How does a protein grip a surface where charged and greasy side chains lie side by side? Our site mixes glutamates, leucines and polar groups across helices, strands and loops, and any polar group a binder buries there needs a partner to replace the water it loses. The target is an opioid growth factor receptor (OGFr) conserved domain-containing protein from Ceratobasidiaceae, and the binder is a nanobody, numbered sequentially along its chain. All structures and outcomes here are computed, and none has been tested experimentally.

The target: MLAHPLTEYEIEEITSSPTILLRVRRAYELMLDFYGMELLDTESGLIGRKEDGWEERYHNLTYSSHNNLRITRILKCLSILSYPHYAAPFVLHVLNEQSEHGLLKAPAIQNSLDKWWANCNRNDQERETVQDVISRIRDKSNKWVFTQTMYEQMIHSRETQGALVIPE

The starting nanobody: QVQLVESGGGLVQAGGSLRLSCAASGSIFVIYEMGWYRQAPGKQRELVAAINSDGDLTYADSVKGRFTISRDNAKNTVYLQMNSLKPGDTAVYYCNLKQRRPTDITSYWGQGTQVTVSS

This is the structural model for those sequences.
Amino acid sequence: MLAHPLTEYEIEEITSSPTILLRVRRAYELMLDFYGMELLDTESGLIGRKEDGWEERYHNLTYSSHNNLRITRILKCLSILSYPHYAAPFVLHVLNEQSEHGLLKAPAIQNSLDKWWANCNRNDQERETVQDVISRIRDKSNKWVFTQTMYEQMIHSRETQGALVIPE
Amino acid sequence: QVQLVESGGGLVQAGGSLRLSCAASGSIFVIYEMGWYRQAPGKQRELVAAINSDGDLTYADSVKGRFTISRDNAKNTVYLQMNSLKPGDTAVYYCNLKQRRPTDITSYWGQGTQVTVSS
Repeated sequence: MLAHPLTEYEIEEITSSPTILLRVRRAYELMLDFYGMELLDTESGLIGRKEDGWEERYHNLTYSSHNNLRITRILKCLSILSYPHYAAPFVLHVLNEQSEHGLLKAPAIQNSLDKWWANCNRNDQERETVQDVISRIRDKSNKWVFTQTMYEQMIHSRETQGALVIPE
Repeated sequence: QVQLVESGGGLVQAGGSLRLSCAASGSIFVIYEMGWYRQAPGKQRELVAAINSDGDLTYADSVKGRFTISRDNAKNTVYLQMNSLKPGDTAVYYCNLKQRRPTDITSYWGQGTQVTVSS
């Protein structure tokens, strides 16, 4: 991924090149695989566990602090380029794993997600909606569980309702 | 949350043909595989044919060359063209959909459609 902020000219060159955009998506897919995840649907950005070996990869993500900056930079890059719709599915997948499955809950991951990853999304409505999910999960007095079904429904709501919507 | 509706079953003479259809609806995100299974009285349910997301086809040996599976991705519908039917093909045919979900793979089954092949 890129080491510094892209200029407007560089963004225009990249977004007008199908070959370069495919390489950006490929890099994202490799990052996901390294961390035990997989891009299940390229159109919606839906994320899931990779079929095999995800548990060990999650362990590595949990205990290696340098991953947090790399993830933040990749999410920012996707949001600027032709993949702005990929940021929310990544954050929501991790929130689903934390809330429903008790995974990826290390304090460093929670802090990076809440402070950095969730704020990479340039879509204000989506960013605010994801912040609402975070608030509900982090509220210790709340017994609300952010389930796999809710995650799937939120991603689907972009198609059916034109926005990222938390299901009742 | 996913509904599978089979159609096209019925009674047919040996040597005849039938075309089964299965339409999937509901909360469908990522289809991992769709296919057909069958179960005759007193026997275990067995795979007949399947098509995965890459378009790879799988057929039971007993139906190769006679049955053809195909799908319409726009309609989330899978078809089974059954030619040269034999009395041994008599069974309830079940549609199966495997959906790849973020933390698991979930199987959904239809209610089944009877295929009866008379001598």

Each trial swaps nanobody residues in the best design so far, which we call the template. The residues they touch belong to the target.

We begin with Ser27Thr in CDR1 and Thr103Ser in CDR3. Ser27 has no steady contact, while Thr103 hydrogen-bonds with the target's Arg49, His101 and Gln148. Predicted affinity is higher, and this becomes the template. Thr27 packs against Glu152 and His156, and the nanobody's Phe29 reaches Ser44. Ser103 keeps its bonds to Gln148 and rests on Arg49 but loses His101, and the nanobody's Asp104 loses its bond to Gln148. Better CDR1 packing may outweigh those losses.

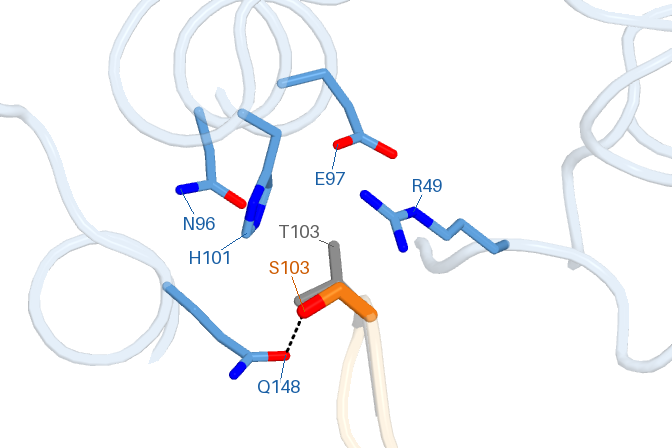
Thr103Ser near the target's Arg49, His101 and Gln148, with the old side chain gray, the new one orange and target residues blue. The close-ups each come from a single predicted structure, whose polar contacts are dashed; the discussion ignores those that don't recur across predictions.

Next is Arg100His in CDR3. The arginine forms salt bridges with Glu38 and Glu51, lies against Leu40 and hydrogen-bonds to the backbone of Arg49. This swap is predicted to weaken binding greatly, and no reliable pose emerges. Histidine, shorter and mostly neutral, probably cannot span both carboxylates.

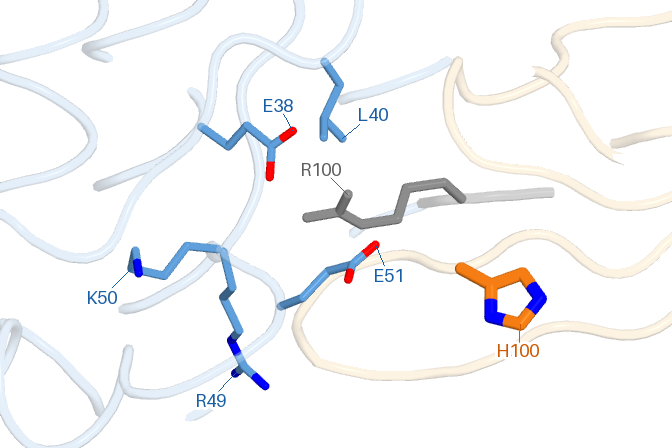
Arg100His, overlaid on the template's pose, near Glu38, Leu40 and Glu51.

Now take Arg101Ile with Ser103Glu. In CDR3, Arg101 pairs with Glu152, hydrogen-bonds to Thr149 and packs on Gln148, which Ser103 also bonds to. The modelled interface deteriorates sharply, leaving the pose uncertain. Isoleucine cannot form a salt bridge, and glutamate may be too large for the serine's place; either could be responsible.

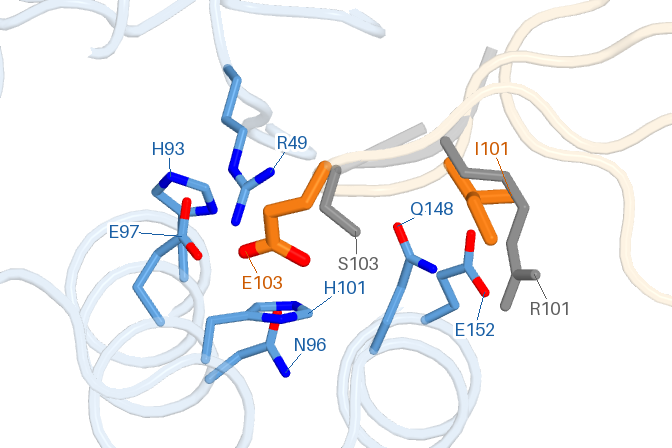
Arg101Ile and Ser103Glu, overlaid on the template's pose, near Arg49, Gln148 and Glu152.

Tyr32Lys changes a CDR1 residue with no steady target contact. The swap is expected to help, and joins the template. Lysine only grazes Glu51, so direct contact explains little, but a positive charge plausibly suits this acidic patch.

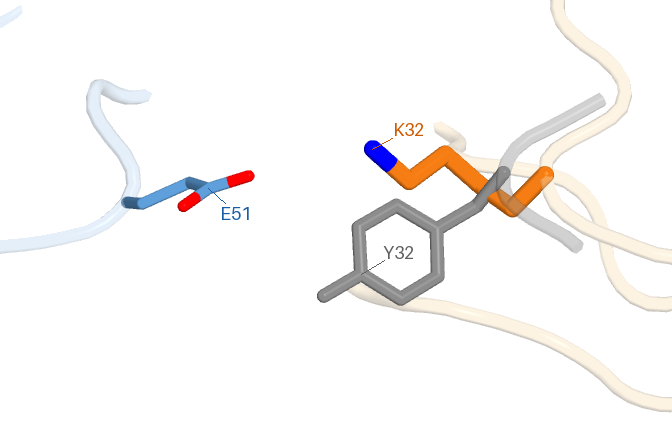
Tyr32Lys beside the target's Glu51.

Thr27Ser with Ser103Thr restores two starting residues. Thr27 has been packing on Glu152 and His156, and Ser103 touching Arg49 and Gln148. Predicted affinity is much lower. Thr103 recovers its bonds to the target's His101 and Arg49, yet Ser27 disengages and Phe29 loses Ser44, Ile155 and His156. Extra hydrogen bonds in CDR3 apparently cannot repay lost packing in CDR1.

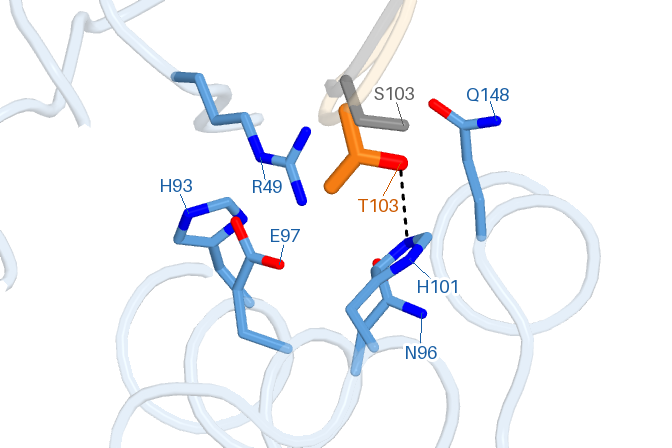
Ser103Thr near the target's Arg49, His101 and Gln148.

Arg101Thr, on its own, replaces the partner of Glu152 and Thr149. It is expected to hurt. Threonine hydrogen-bonds to Gln148 but reaches neither of those residues, and Thr27 shifts from Glu152 to Gln153. The arginine's length and charge both seem useful.

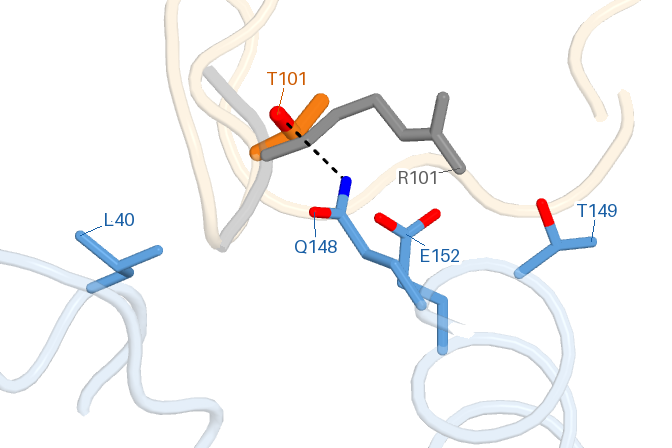
Arg101Thr near Gln148, Thr149 and Glu152.

Consider Arg100Tyr with Ser103Pro, at the bridge between Glu38 and Glu51 and the serine bonded to Gln148. Predicted affinity falls steeply, and the nanobody cannot be placed with confidence. Tyrosine lacks the positive charge, while proline has no hydroxyl or backbone NH to donate, so both are suspects.

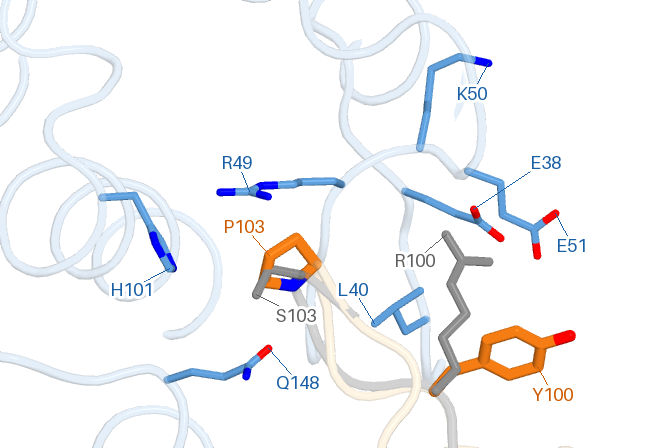
Arg100Tyr and Ser103Pro, overlaid on the template's pose, near Glu38, Glu51 and Gln148.

Thr27Ile comes with Asp104Asn. Thr27 rests on Glu152 and His156, and Asp104, in CDR3, only brushes Gln148. The modelled interface improves, and both swaps are carried forward. Ile27 adds Gln153 to its packing, and Asn104 hydrogen-bonds to Gln148. A larger nonpolar side chain may cover the helix better, and a neutral amide can donate as well as accept, but we cannot divide the credit.

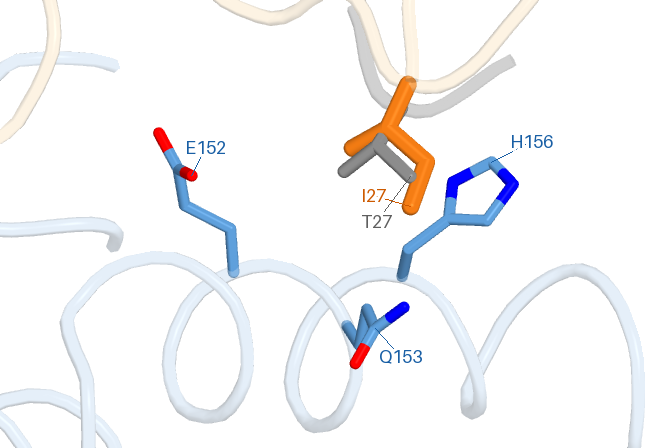
Thr27Ile against Glu152, Gln153 and His156.

We turn to Phe29Ile with Arg101Thr. Phe29 spreads over Ser44, Leu46, Glu152, Ile155 and His156, while Arg101 pairs with Glu152. Together they are predicted to weaken binding substantially. Ile29 retains only Leu46 and Glu152, Thr101 bonds only to Gln148, and the nanobody's Val30 and Arg100 leave Leu40. Arg101Thr alone cost less on an earlier template, suggesting that the ring matters too.

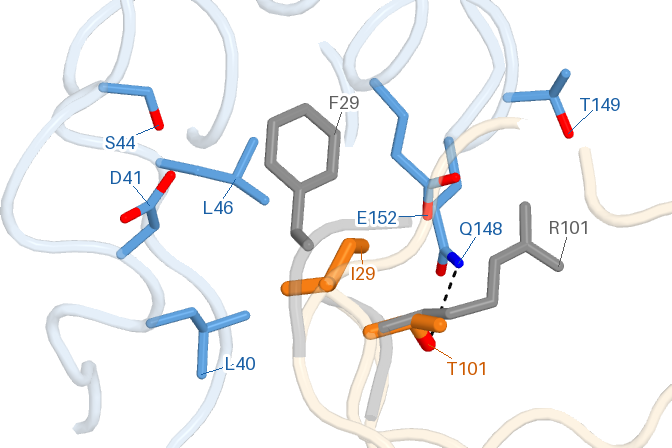
Phe29Ile and Arg101Thr near Ser44, Leu46, Gln148 and Glu152.

Pro102Asn and Ser103Asp alter neighbours in CDR3. Pro102 packs on Gln148, Tyr151 and Glu152 and makes a backbone-to-backbone hydrogen bond with Arg49; Ser103 touches Arg49 and Gln148. The pair is expected to hurt badly, and yields no dependable pose. Losing proline may loosen the loop, and aspartate may be costly to bury.

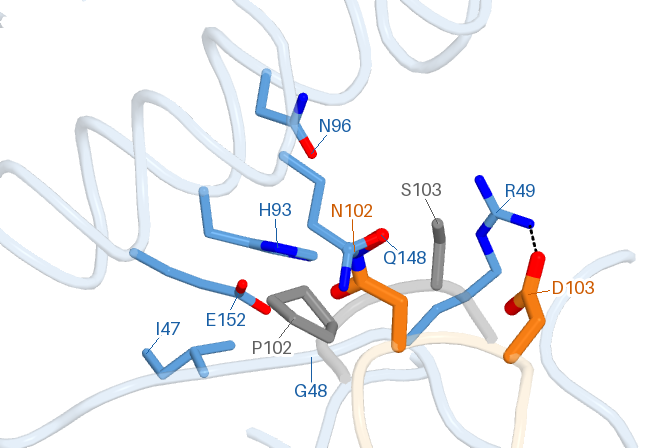
Pro102Asn and Ser103Asp near Arg49, Gln148 and Glu152.

Ile27Ser is paired with Leu57Ile. Ile27 covers Glu152, Gln153 and His156, whereas Leu57, in CDR2, has no steady contact. Predicted affinity is lower. Ser27 loses Gln153, and Ile57 stays out of contact. The nanobody's Gly26 gains a backbone bond to His156, but Lys32 loses the salt bridge it makes with Glu51 in this template. Reduced packing and that lost bridge are plausible causes.

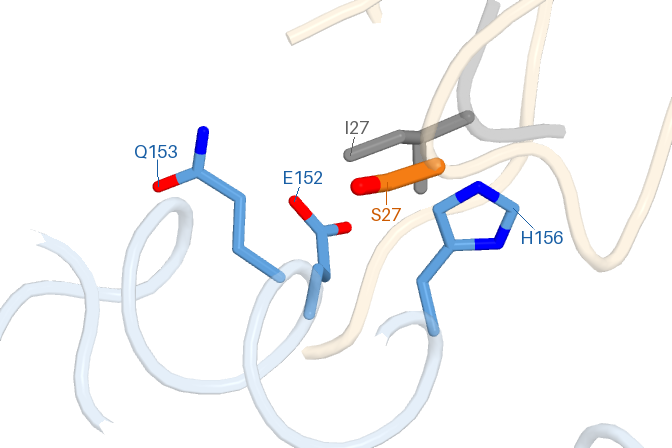
Ile27Ser beside Glu152, Gln153 and His156.

With Ile27Val and Arg100Ser, we change the helix contact at Gln153 and the partner of Glu38 and Glu51. The modelled interface deteriorates severely, with no trustworthy placement. Valine is a modest change, so suspicion falls on losing Arg100, though this pair cannot prove it.

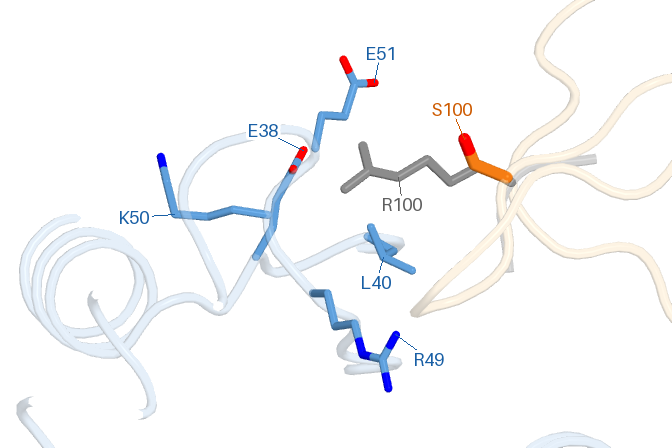
Arg100Ser, overlaid on the template's pose, near Glu38, Leu40 and Glu51.

Then comes Ile27Lys with Ser103Asp, replacing the isoleucine on the helix and the serine between Arg49 and Gln148. Predicted affinity is far lower, and the pose is unresolved. Every variant with an acid at 103 has fared this way, but always alongside another swap, so lysine may share the blame.

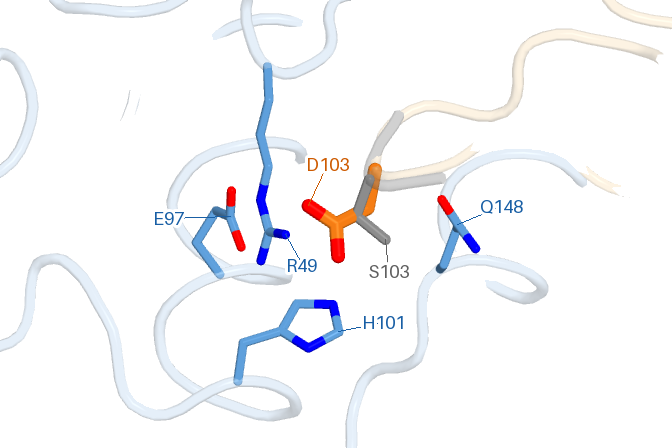
Ser103Asp, overlaid on the template's pose, near Arg49, Glu97 and Gln148.

Arg101His and Pro102Tyr replace the salt bridge to Glu152 and the proline seated against Tyr151. They are predicted to weaken binding markedly, and no convincing pose is found. Histidine probably cannot sustain the bridge, and tyrosine may not fit the proline's space.

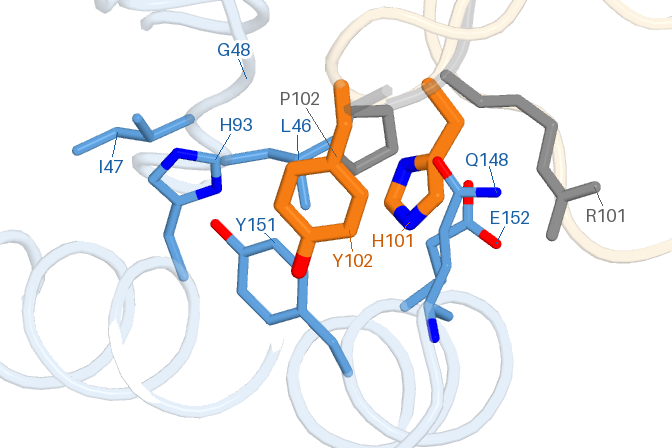
Arg101His and Pro102Tyr, overlaid on the template's pose, near Gln148, Tyr151 and Glu152.

Ile27Ser with Phe29Leu changes two CDR1 residues that share Glu152 and His156. The modelled interface deteriorates considerably. Ser27 makes no steady contact, and Leu29 gives up Ser44, Leu46 and Ile155. Leucine, like isoleucine, seems unable to cover what the flat ring does, although the serine may contribute to the loss.

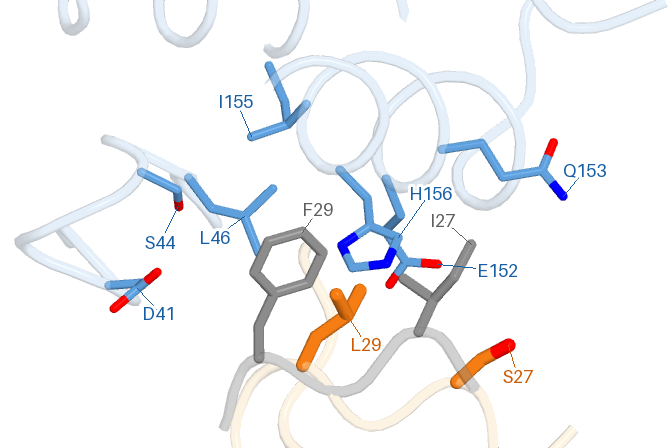
Ile27Ser and Phe29Leu near Leu46, Glu152, Ile155 and His156.

Asn104Tyr replaces the amide bonded to Gln148. It is expected to hurt. Tyrosine keeps a hydrogen bond to Gln148 and packs against it, while Pro102 gains Leu46 and Ser103 bonds to the target's His101. These added contacts do not explain the decline.

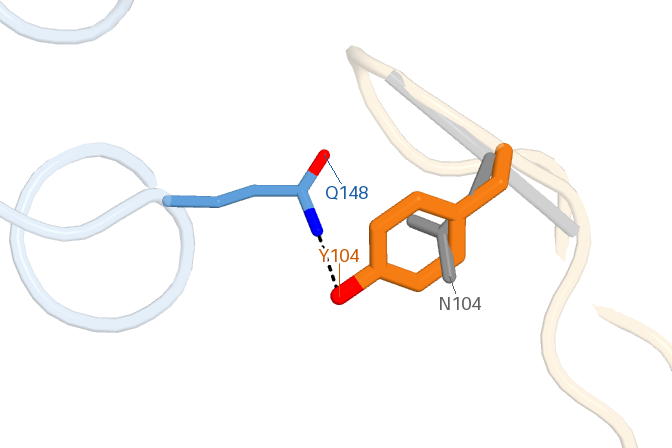
Asn104Tyr beside the target's Gln148.

The best design overall is therefore the template carrying Ser27Ile, Tyr32Lys, Thr103Ser and Asp104Asn. Its modelled interface is confident, and its predicted affinity is much higher than at the start.

Its sequence: QVQLVESGGGLVQAGGSLRLSCAASGIIFVIKEMGWYRQAPGKQRELVAAINSDGDLTYADSVKGRFTISRDNAKNTVYLQMNSLKPGDTAVYYCNLKQRRPSNITSYWGQGTQVTVSS

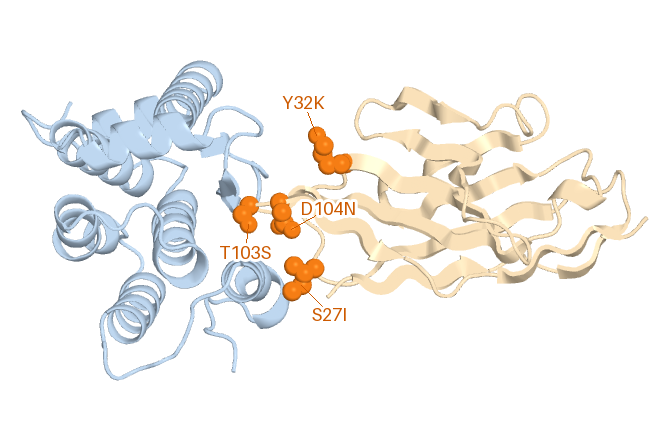
The final complex, with the target pale blue, the nanobody pale orange and side chains that differ from the start as orange spheres.

So what does this target want? The predictions favor positive charge facing its glutamates: Arg100 above all, between Glu38 and Glu51, with Lys32 beside Glu51 and Arg101 at Glu152. They favor nonpolar cover from CDR1, with Ile27 on the helix, Phe29 spanning Leu46 to Ile155, and the unchanged Val30 on Leu40. Around Gln148 they favor compact, neutral residues: Pro102, Ser103 and Asn104. They argue against replacing either arginine or putting tyrosine at 104 and, on evidence from paired swaps only, against shrinking 27 or 29, removing Pro102, or placing an acid or proline at 103.